User: The target is a bacterial MaoC-like domain-containing protein, and the binder is a 126-residue nanobody.

Target sequence: MTEKLRFDEIELGYEIPPQSKGINQEKITRNAEASLDYNPIHIDPEYCRKINLLGKGTTIAHGMMTLSFMGKIVTDWAYPAGGYMKSLEGKFTAPVRPGEEITVHAVVTEKHYMAKNEDNFVVLDVWCENQDKTKVSVGKASAVIPH

Starting nanobody: DVQLVESGGGLVQAGGSLRVSCAASGRTSDLRTMGWFRQAPGKEREFVAAIILSPDITYYADSVKGRFTISRDSAKNTVYLQMNSLKPEDTAVYYCAARGRDSPEGGSFRDAVAYWGQGTQVTVSS

A model of the two together, with the target as the first chain:
Amino acid sequence: MTEKLRFDEIELGYEIPPQSKGINQEKITRNAEASLDYNPIHIDPEYCRKINLLGKGTTIAHGMMTLSFMGKIVTDWAYPAGGYMKSLEGKFTAPVRPGEEITVHAVVTEKHYMAKNEDNFVVLDVWCENQDKTKVSVGKASAVIPH
Amino acid sequence: DVQLVESGGGLVQAGGSLRVSCAASGRTSDLRTMGWFRQAPGKEREFVAAIILSPDITYYADSVKGRFTISRDSAKNTVYLQMNSLKPEDTAVYYCAARGRDSPEGGSFRDAVAYWGQGTQVTVSS
């Protein structure tokens, strides 16, 4: 596909090709450093083993990591078309642990025609699942795509 | 392979309701998305509604949004289309459609349909 995506060409139910990312403690710890969120549940395995709050005795990834993955799949798709992500919201439905592989999915579920064509946008349902097909995050994004 | 069989079509008065069903059989573990298209006489087949089977994401054509609901029985390989507030314009043959898990990831449902049912007639009288 070499042609630039245009708003008129988007059909409801279009699925952006999924993206996958591996998660390990090094990535979680780097995110803690970047975000200044060093809650022991993210960075201290011994604390997690002792407290065992979530039943597995492991650290967990920051929720914002999977939110950023959902943003990335939308912006990677919209940006080459000259578009941009207008909004993103999400919630975290299961923990993500070191060693897991996260696959991000997005599907166009709404199209919105605006008074100015440059404001036309789509709504996407986005979600992340792990290697066992467990849903770990869900959300909705909107993206402006030029006519 | 996979066979799709629609049922529940019929004649209904405008403003009424009707539920059509699509039962999938065969290699149903191959299915990713199921949905409905419709075709009125002299018109092109048009998209109505779809459900991505995991995690049950639904979407609808603008012409039916708010009136039609697609759902599935989690224990069965059956999807339903509940059609409320029916209009004469909804008169058509309704076709069940399905996309397989083996199809290339990404792309539109319309372009990726691998299996079609034979259709069930819905007629809405004024």
């Amino acid at each position: 596909m070499t042609e630039k995506l245009r708003f008129d060409e988007i059909e409801l139910g279009y699925e952006i090709p999924p993206q996958s990312k591996g998660i390990n403690q090094e990535k979680i710890t780097r995110n803690a450093e970047a975000s200044l969120d060093y809650n022991p549940i993210h960075i201290d395995p011994e604390y997690c083993r002792k407290i065992n709050l979530l039943g597995k005795g492991t650290t967990i990834a920051h929720g914002m990591m999977t939110l950023s993955f959902m943003g990335k799949i939308v912006t990677d798709w919209a940006y080459p078309a000259g578009g941009y992500m207008k909004s993103l919201e999400g919630k975290f439905t299961a923990p993500v642990r070191p060693g897991e592989e996260i696959t991000v999915h997005a599907v166009v579920t709404e199209k919105h025609y605006m008074a100015k064509n440059e404001d036309n946008f789509v709504v996407l349902d986005v979600w992340c699942e792990n290697q066992d097909k467990t849903k770990v995050s869900v959300g909705k994004a909107s993206a402006v795509i030029p006519h | 392979d996979v066979q799709l069989v629609e049922s529940g079509g019929g004649l209904v008065q405008a403003g009424g309701s009707l539920r059509v069903s699509c039962a999938a059989s065969g290699r149903t573990s191959d299915l990713r998305t199921m949905g409905w298209f419709r075709q009125a006489p002299g018109k092109e087949r048009e998209f109505v509604a779809a459900i991505i089977l995991s995690p049950d994401i639904t979407y609808y054509a603008d012409s039916v949004k708010g009136r039609f609901t697609i759902s599935r029985d989690s224990a069965k390989n059956t999807v339903y289309l509940q059609m409320n507030s029916l209009k004469p314009e909804d008169t058509a043959v309704y076709y069940c459609a399905a996309r397989g898990r083996d199809s290339p990831e990404g792309g539109s449902f319309r372009d990726a349909v691998a299996y079609w049912g034979q259709g069930t007639q819905v007629t809405v009288s004024s």

Where does the nanobody sit?

Advisor: It covers a loop running from target Glu11 to Pro18, along with strands bearing target Val107, Thr109, Asp125 and Trp127. CDR1 and CDR3 meet the loop, while CDR2 lies across the strands. All structures and binding outcomes here are predicted, not measured. Numbering is sequential along each chain and follows no antibody scheme.

User: True or false: Ser54Asp, Glu105Trp and Gly107Lys together strengthen binding.

Advisor: True, predicted binding improves. In CDR3, Glu105 reaches only target Pro18, whereas Trp105 spreads across target Glu15, Pro17 and Pro18, and aromatic rings generally stack well against prolines. Lys107 keeps the glycine's backbone hydrogen bond to target Glu15, and binder Gly106 joins in. Position 54 has no stable contact either way. No mutation can be credited separately, and all three enter the parent, the best design so far.

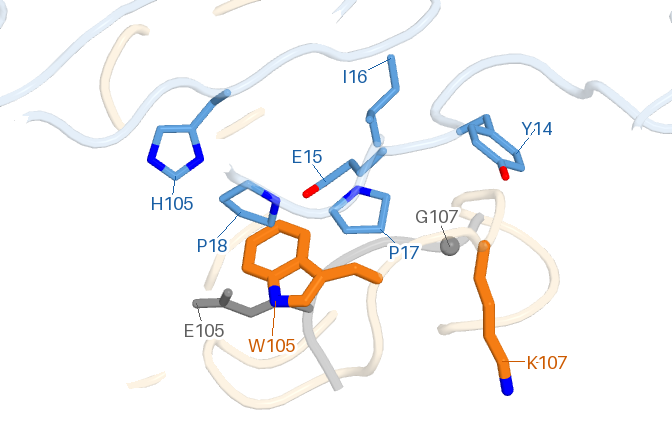
Glu105Trp and Gly107Lys beside target Glu15, Pro17 and Pro18, with old side chains gray, new ones orange and target residues blue. In every panel, a dashed line is a polar contact in that particular model; the text goes by what most predictions agree on, which may be fewer bonds.

User: Can you tell me whether Tyr59Phe damages the interface?

Advisor: No, binding is expected to hold. Either ring at this CDR2 position rests against target Leu12, Gly13 and Thr109, which suggests the hydroxyl is dispensable. The parent keeps Tyr59.

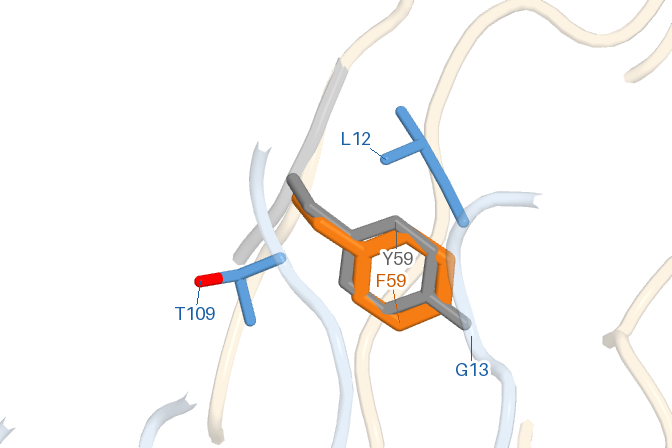
Tyr59Phe beside target Leu12, Gly13 and Thr109.

User: Would swapping the parent for a design with Asp54Ser, Lys107Gly and Ser108Leu improve our hit?

Advisor: No, it is a large predicted setback, and the parent stays. In the parent, Ser108 hydrogen-bonds to target Glu11, which a leucine side chain cannot do. That may matter, but positions 54 and 107 also revert, and the design cannot be placed reliably enough to read its contacts.

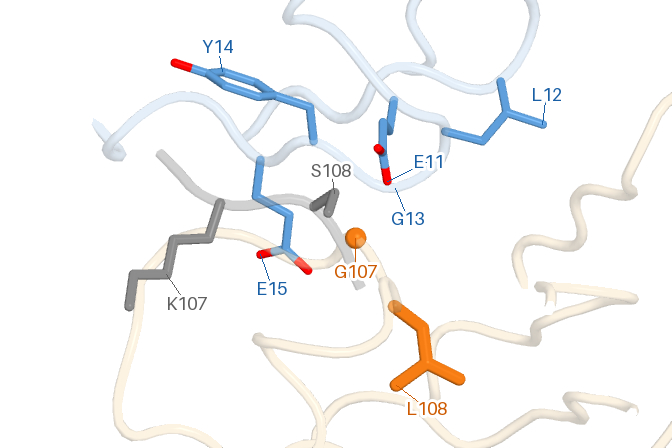
Lys107Gly and Ser108Leu overlaid on the parent's pose, with target Glu11 through Glu15.

User: Classify the effect of Trp105Ile with Lys107Tyr on affinity: enhancing, neutral or detrimental?

Advisor: Detrimental, as modelled. Ile105 retains the target's Pro17 and Pro18 but misses its Glu15. Tyr107 loses the backbone hydrogen bond and only grazes target Gly13, Tyr14 and Glu15. Either loss could loosen CDR3's hold on the loop, and neither mutation is kept.

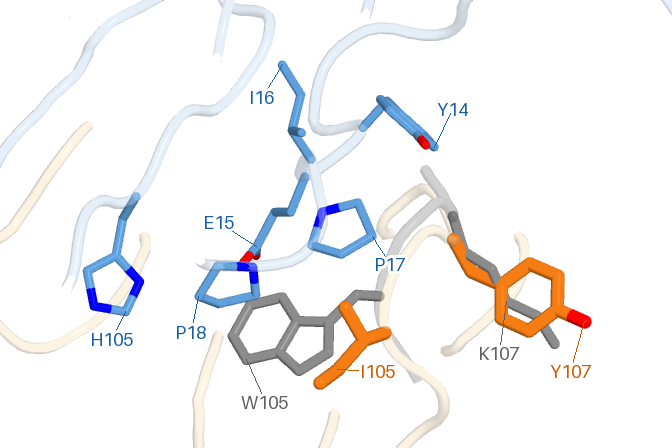
Trp105Ile and Lys107Tyr beside target Tyr14 through Pro18.

User: What consequence do Ile57Phe and Arg110Lys have for binding?

Advisor: Essentially none is predicted. Phe57 in CDR2 lies against target Asp125 and Trp127 as isoleucine does, and Lys110 in CDR3 preserves arginine's salt bridge to target Glu11. Each replacement seems to do the same job, and the parent stands.

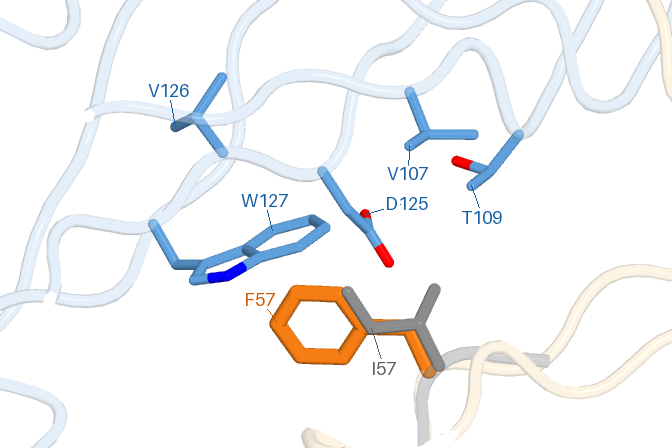
Ile57Phe beside target Val107, Asp125 and Trp127.

User: True or false: Thr33Gln with Phe109Met strengthens binding.

Advisor: True, computed binding improves. Thr33 in CDR1 hardly reaches target Glu15, while the longer glutamine hydrogen-bonds to it. In CDR3, Phe109 only brushes target Leu12 and Gly13, whereas Met109 pairs its backbone with that of Leu12. That bond also appears with Phe109 in designs that bring no gain, so it may not be the cause. Both mutations join the parent.

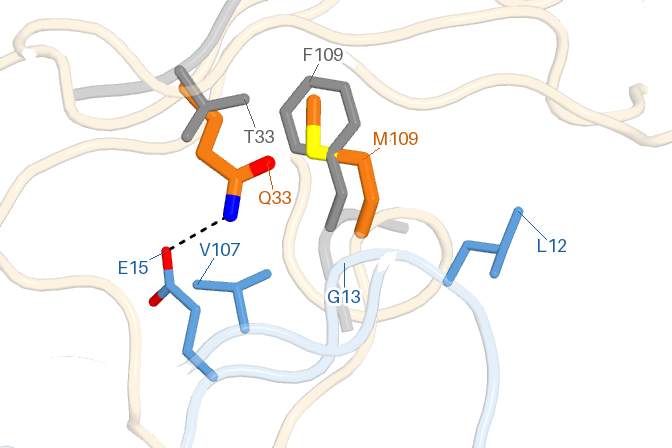
Thr33Gln and Phe109Met beside target Leu12, Gly13, Glu15 and Val107.

User: Can you tell me whether Trp105Met damages the interface?

Advisor: Yes, predicted binding suffers badly. Methionine still meets target Glu15 and Pro18 but gives up Pro17. Binder Arg99 also loses its salt bridge to target Glu15 and its hydrogen bond to the backbone of target Gly13. The broad, rigid indole may both cover the prolines and steady the rest of CDR3. Trp105 stays.

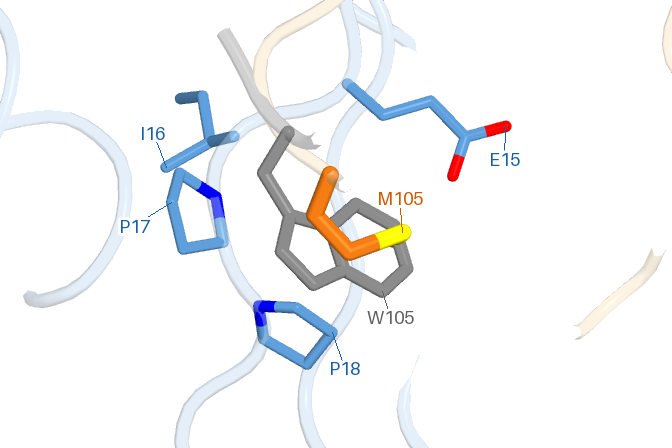
Trp105Met beside target Glu15 through Pro18.

User: Would replacing the parent with a design carrying just Arg110Lys improve our hit?

Advisor: No, it is predicted to be a lateral change. Lysine again keeps the salt bridge to target Glu11, so either positive side chain appears to serve. Binder Asp54 gains a salt bridge to target Lys135 without evident benefit. The parent retains Arg110.

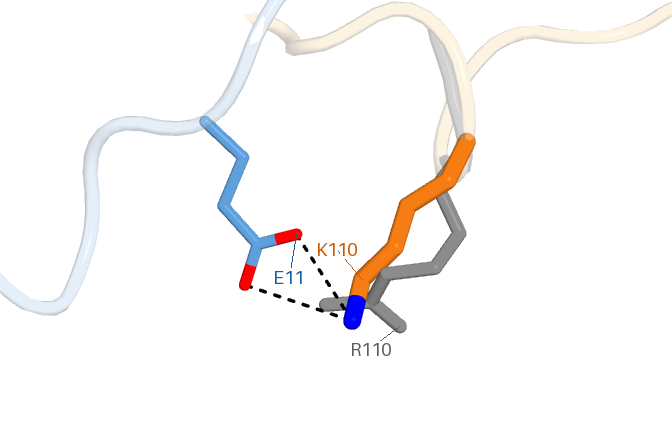
Arg110Lys beside target Glu11.

User: How would you classify Pro55Gly with Ile57Phe: enhancing, neutral or detrimental?

Advisor: Strongly detrimental to predicted affinity, so neither is adopted. Pro55 in CDR2 nestles against target Trp127 and Lys135, while glycine offers only a backbone hydrogen bond to that lysine. Phe57 keeps isoleucine's partners and adds target Val138. Since Phe57 is tolerated in an earlier design, suspicion falls on losing proline's ring and stiffness, though Pro55Gly is not tested alone.

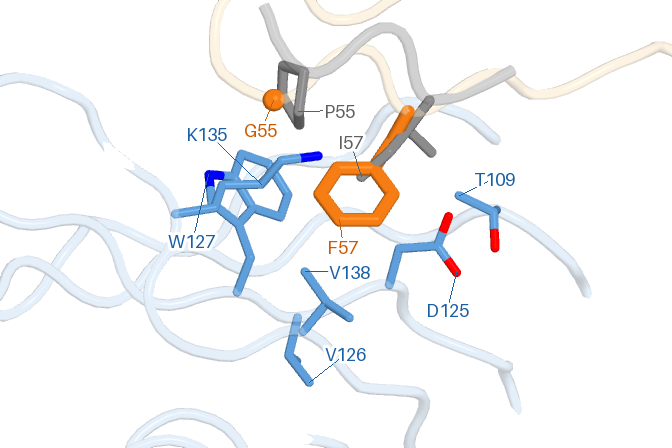
Pro55Gly and Ile57Phe beside target Asp125, Trp127, Lys135 and Val138.

User: What does Asp54Ser alone do to binding?

Advisor: Modelled binding is about unchanged. Asp54 has no lasting contact in the parent, and serine merely skims target Trp127. This hints that the earlier setback involving Asp54Ser owes more to Lys107Gly, Ser108Leu or both. Asp54 remains.

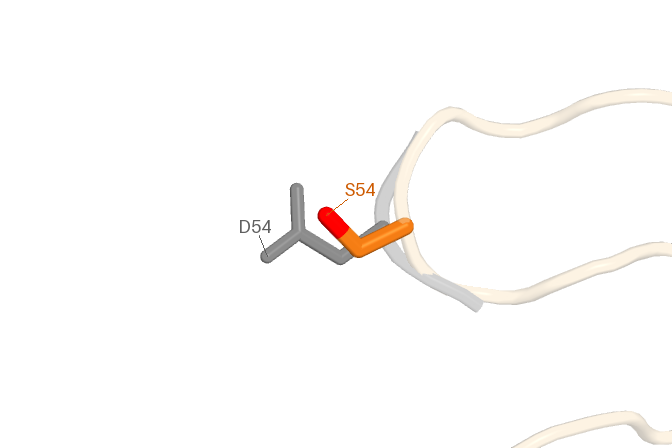
Asp54Ser, with no target residue close enough to draw.

User: True or false: Asp56Glu strengthens binding.

Advisor: True, binding is predicted to improve, and Glu56 enters the parent. Neither side chain at this CDR2 position touches the target consistently. Binder Asp54 now forms a salt bridge with target Lys135 and approaches the like charge of target Glu129. The same bridge accompanies the neutral Arg110Lys design, so the contacts leave this gain unexplained.

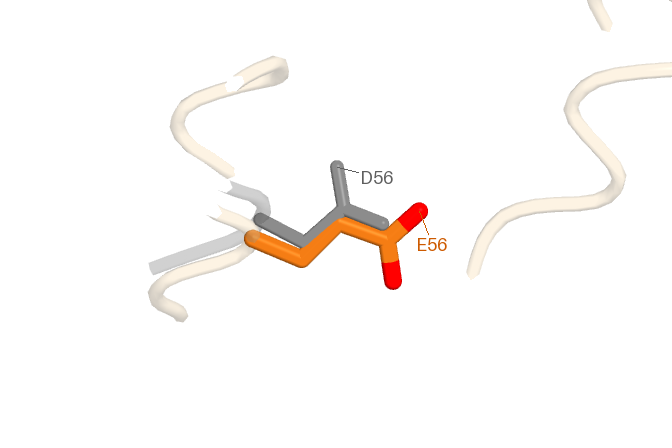
Asp56Glu, with no target residue near enough to show.

User: Can you tell me whether Ile52Val harms the interface?

Advisor: No, predicted binding holds. Valine is a carbon shorter yet still meets target Val107 and Trp127, so this hydrophobic patch seems to accept either branched side chain from CDR2. The parent keeps Ile52.

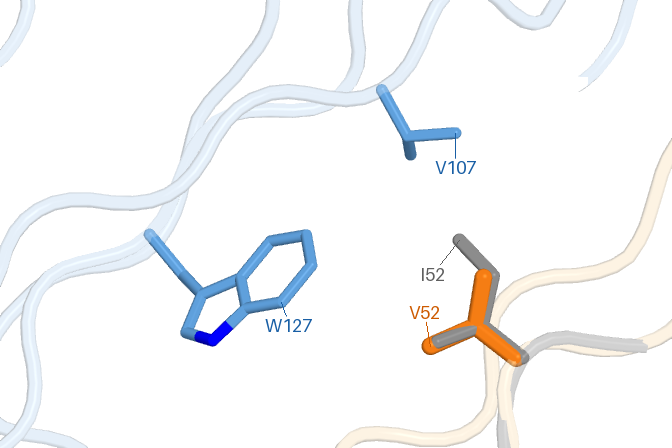
Ile52Val beside target Val107 and Trp127.

User: Would trading the parent for a design with Gln33Tyr and Ile52Tyr improve our hit?

Advisor: No, the prediction is a severe setback, and both are dropped. In the parent, Gln33 hydrogen-bonds to target Glu15, and Ile52 fits against target Val107 and Trp127. A bulky tyrosine could crowd either spot, but with no dependable model of the complex, that remains a guess.

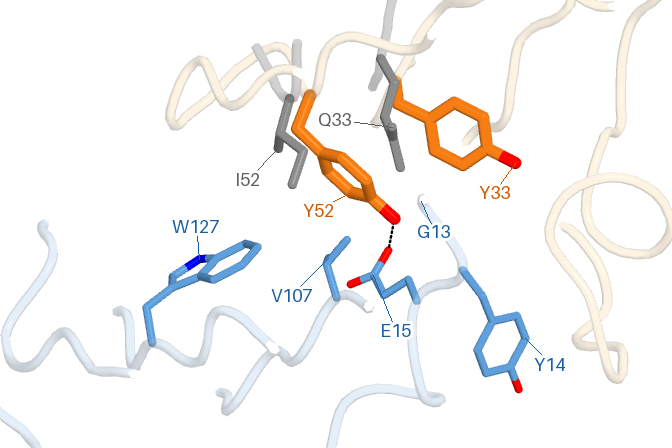
Gln33Tyr and Ile52Tyr with target Glu15, Val107 and Trp127.

User: Classify Arg99Glu: enhancing, neutral or detrimental?

Advisor: Highly detrimental to computed affinity. Arg99 in CDR3 forms a salt bridge with target Glu15 and a hydrogen bond to the backbone of target Gly13. Glutamate would plausibly forfeit both and repel the target's acid, although this design's position on the target is uncertain. Arg99 stays.

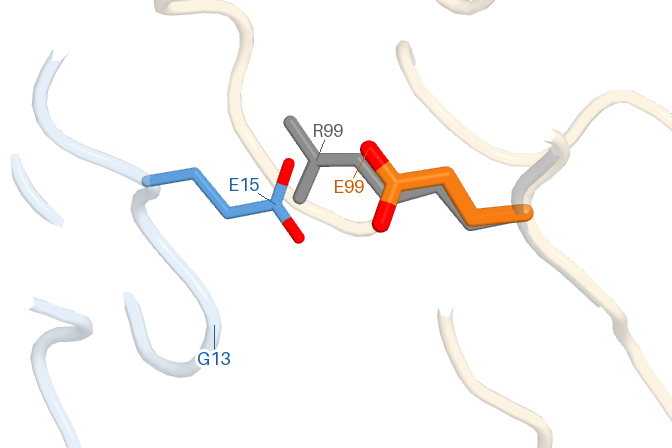
Arg99Glu overlaid on the parent's pose, with target Gly13 and Glu15.

User: What consequence do Asp54Gln and Arg99Tyr have for binding?

Advisor: Predicted binding becomes much weaker, and the parent is retained. No trustworthy arrangement emerges, but the mutations remove the charges that pair with target Lys135 and Glu15. Position 54 tolerates serine, so Arg99Tyr is the likelier cause. If so, losing arginine is costly even without a charge reversal.

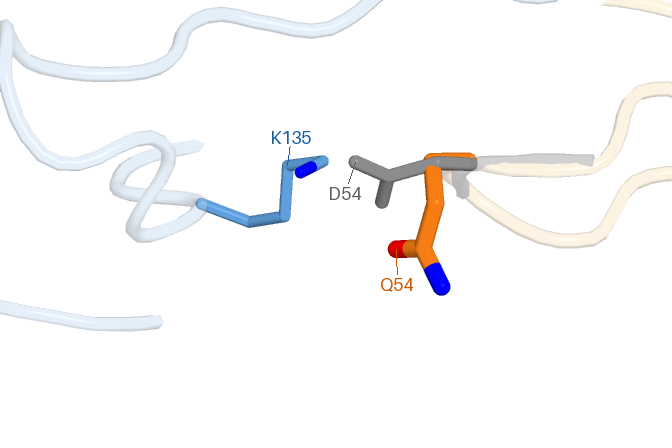
Asp54Gln overlaid on the parent's pose, with target Lys135.

User: Which design comes out best overall?

Advisor: The one carrying Thr33Gln, Ser54Asp, Asp56Glu, Glu105Trp, Gly107Lys and Phe109Met. It is predicted to bind far better than the starting nanobody, and its interface is modelled with confidence.

Final sequence: DVQLVESGGGLVQAGGSLRVSCAASGRTSDLRQMGWFRQAPGKEREFVAAIILDPEITYYADSVKGRFTISRDSAKNTVYLQMNSLKPEDTAVYYCAARGRDSPWGKSMRDAVAYWGQGTQVTVSS

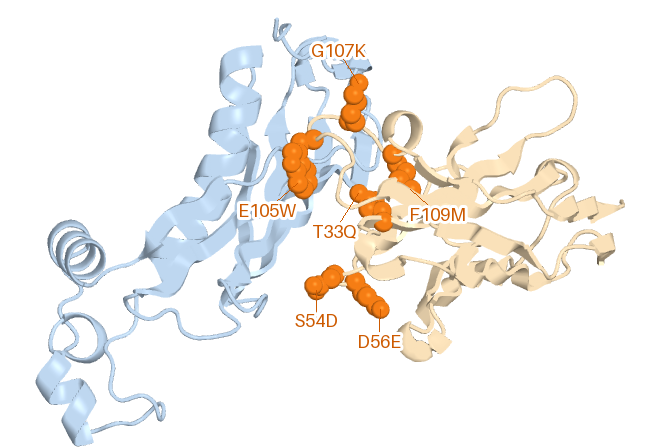
The final complex, with the target pale blue, the binder pale orange and side chains that differ from the start as orange spheres.

User: What does this target want from a binder?

Advisor: The predictions favor positive charges and hydrogen-bond donors facing its acidic loop. Binder Arg32, Gln33 and Arg99 gather around target Glu15, while Ser108 and either arginine or lysine at 110 meet target Glu11. CDR3 also grips the loop backbone to backbone through positions 106, 107 and 109, and tryptophan is the favored side chain at 105, over target Pro17 and Pro18.

From CDR2, the predictions favor hydrophobic side chains around target Trp127: isoleucine or valine at 52, proline at 55, and isoleucine or probably phenylalanine at 57. Tyrosine or phenylalanine serves at 59, and glutamate is preferred to aspartate at 56 for unclear reasons.

They argue most clearly against an acid at binder position 99 and methionine at 105. With less certainty, because these come in combination, they also discourage glycine at 55, isoleucine at 105, leucine at 108, a return to glycine at 107, and tyrosine at 33, 52, 99 or 107.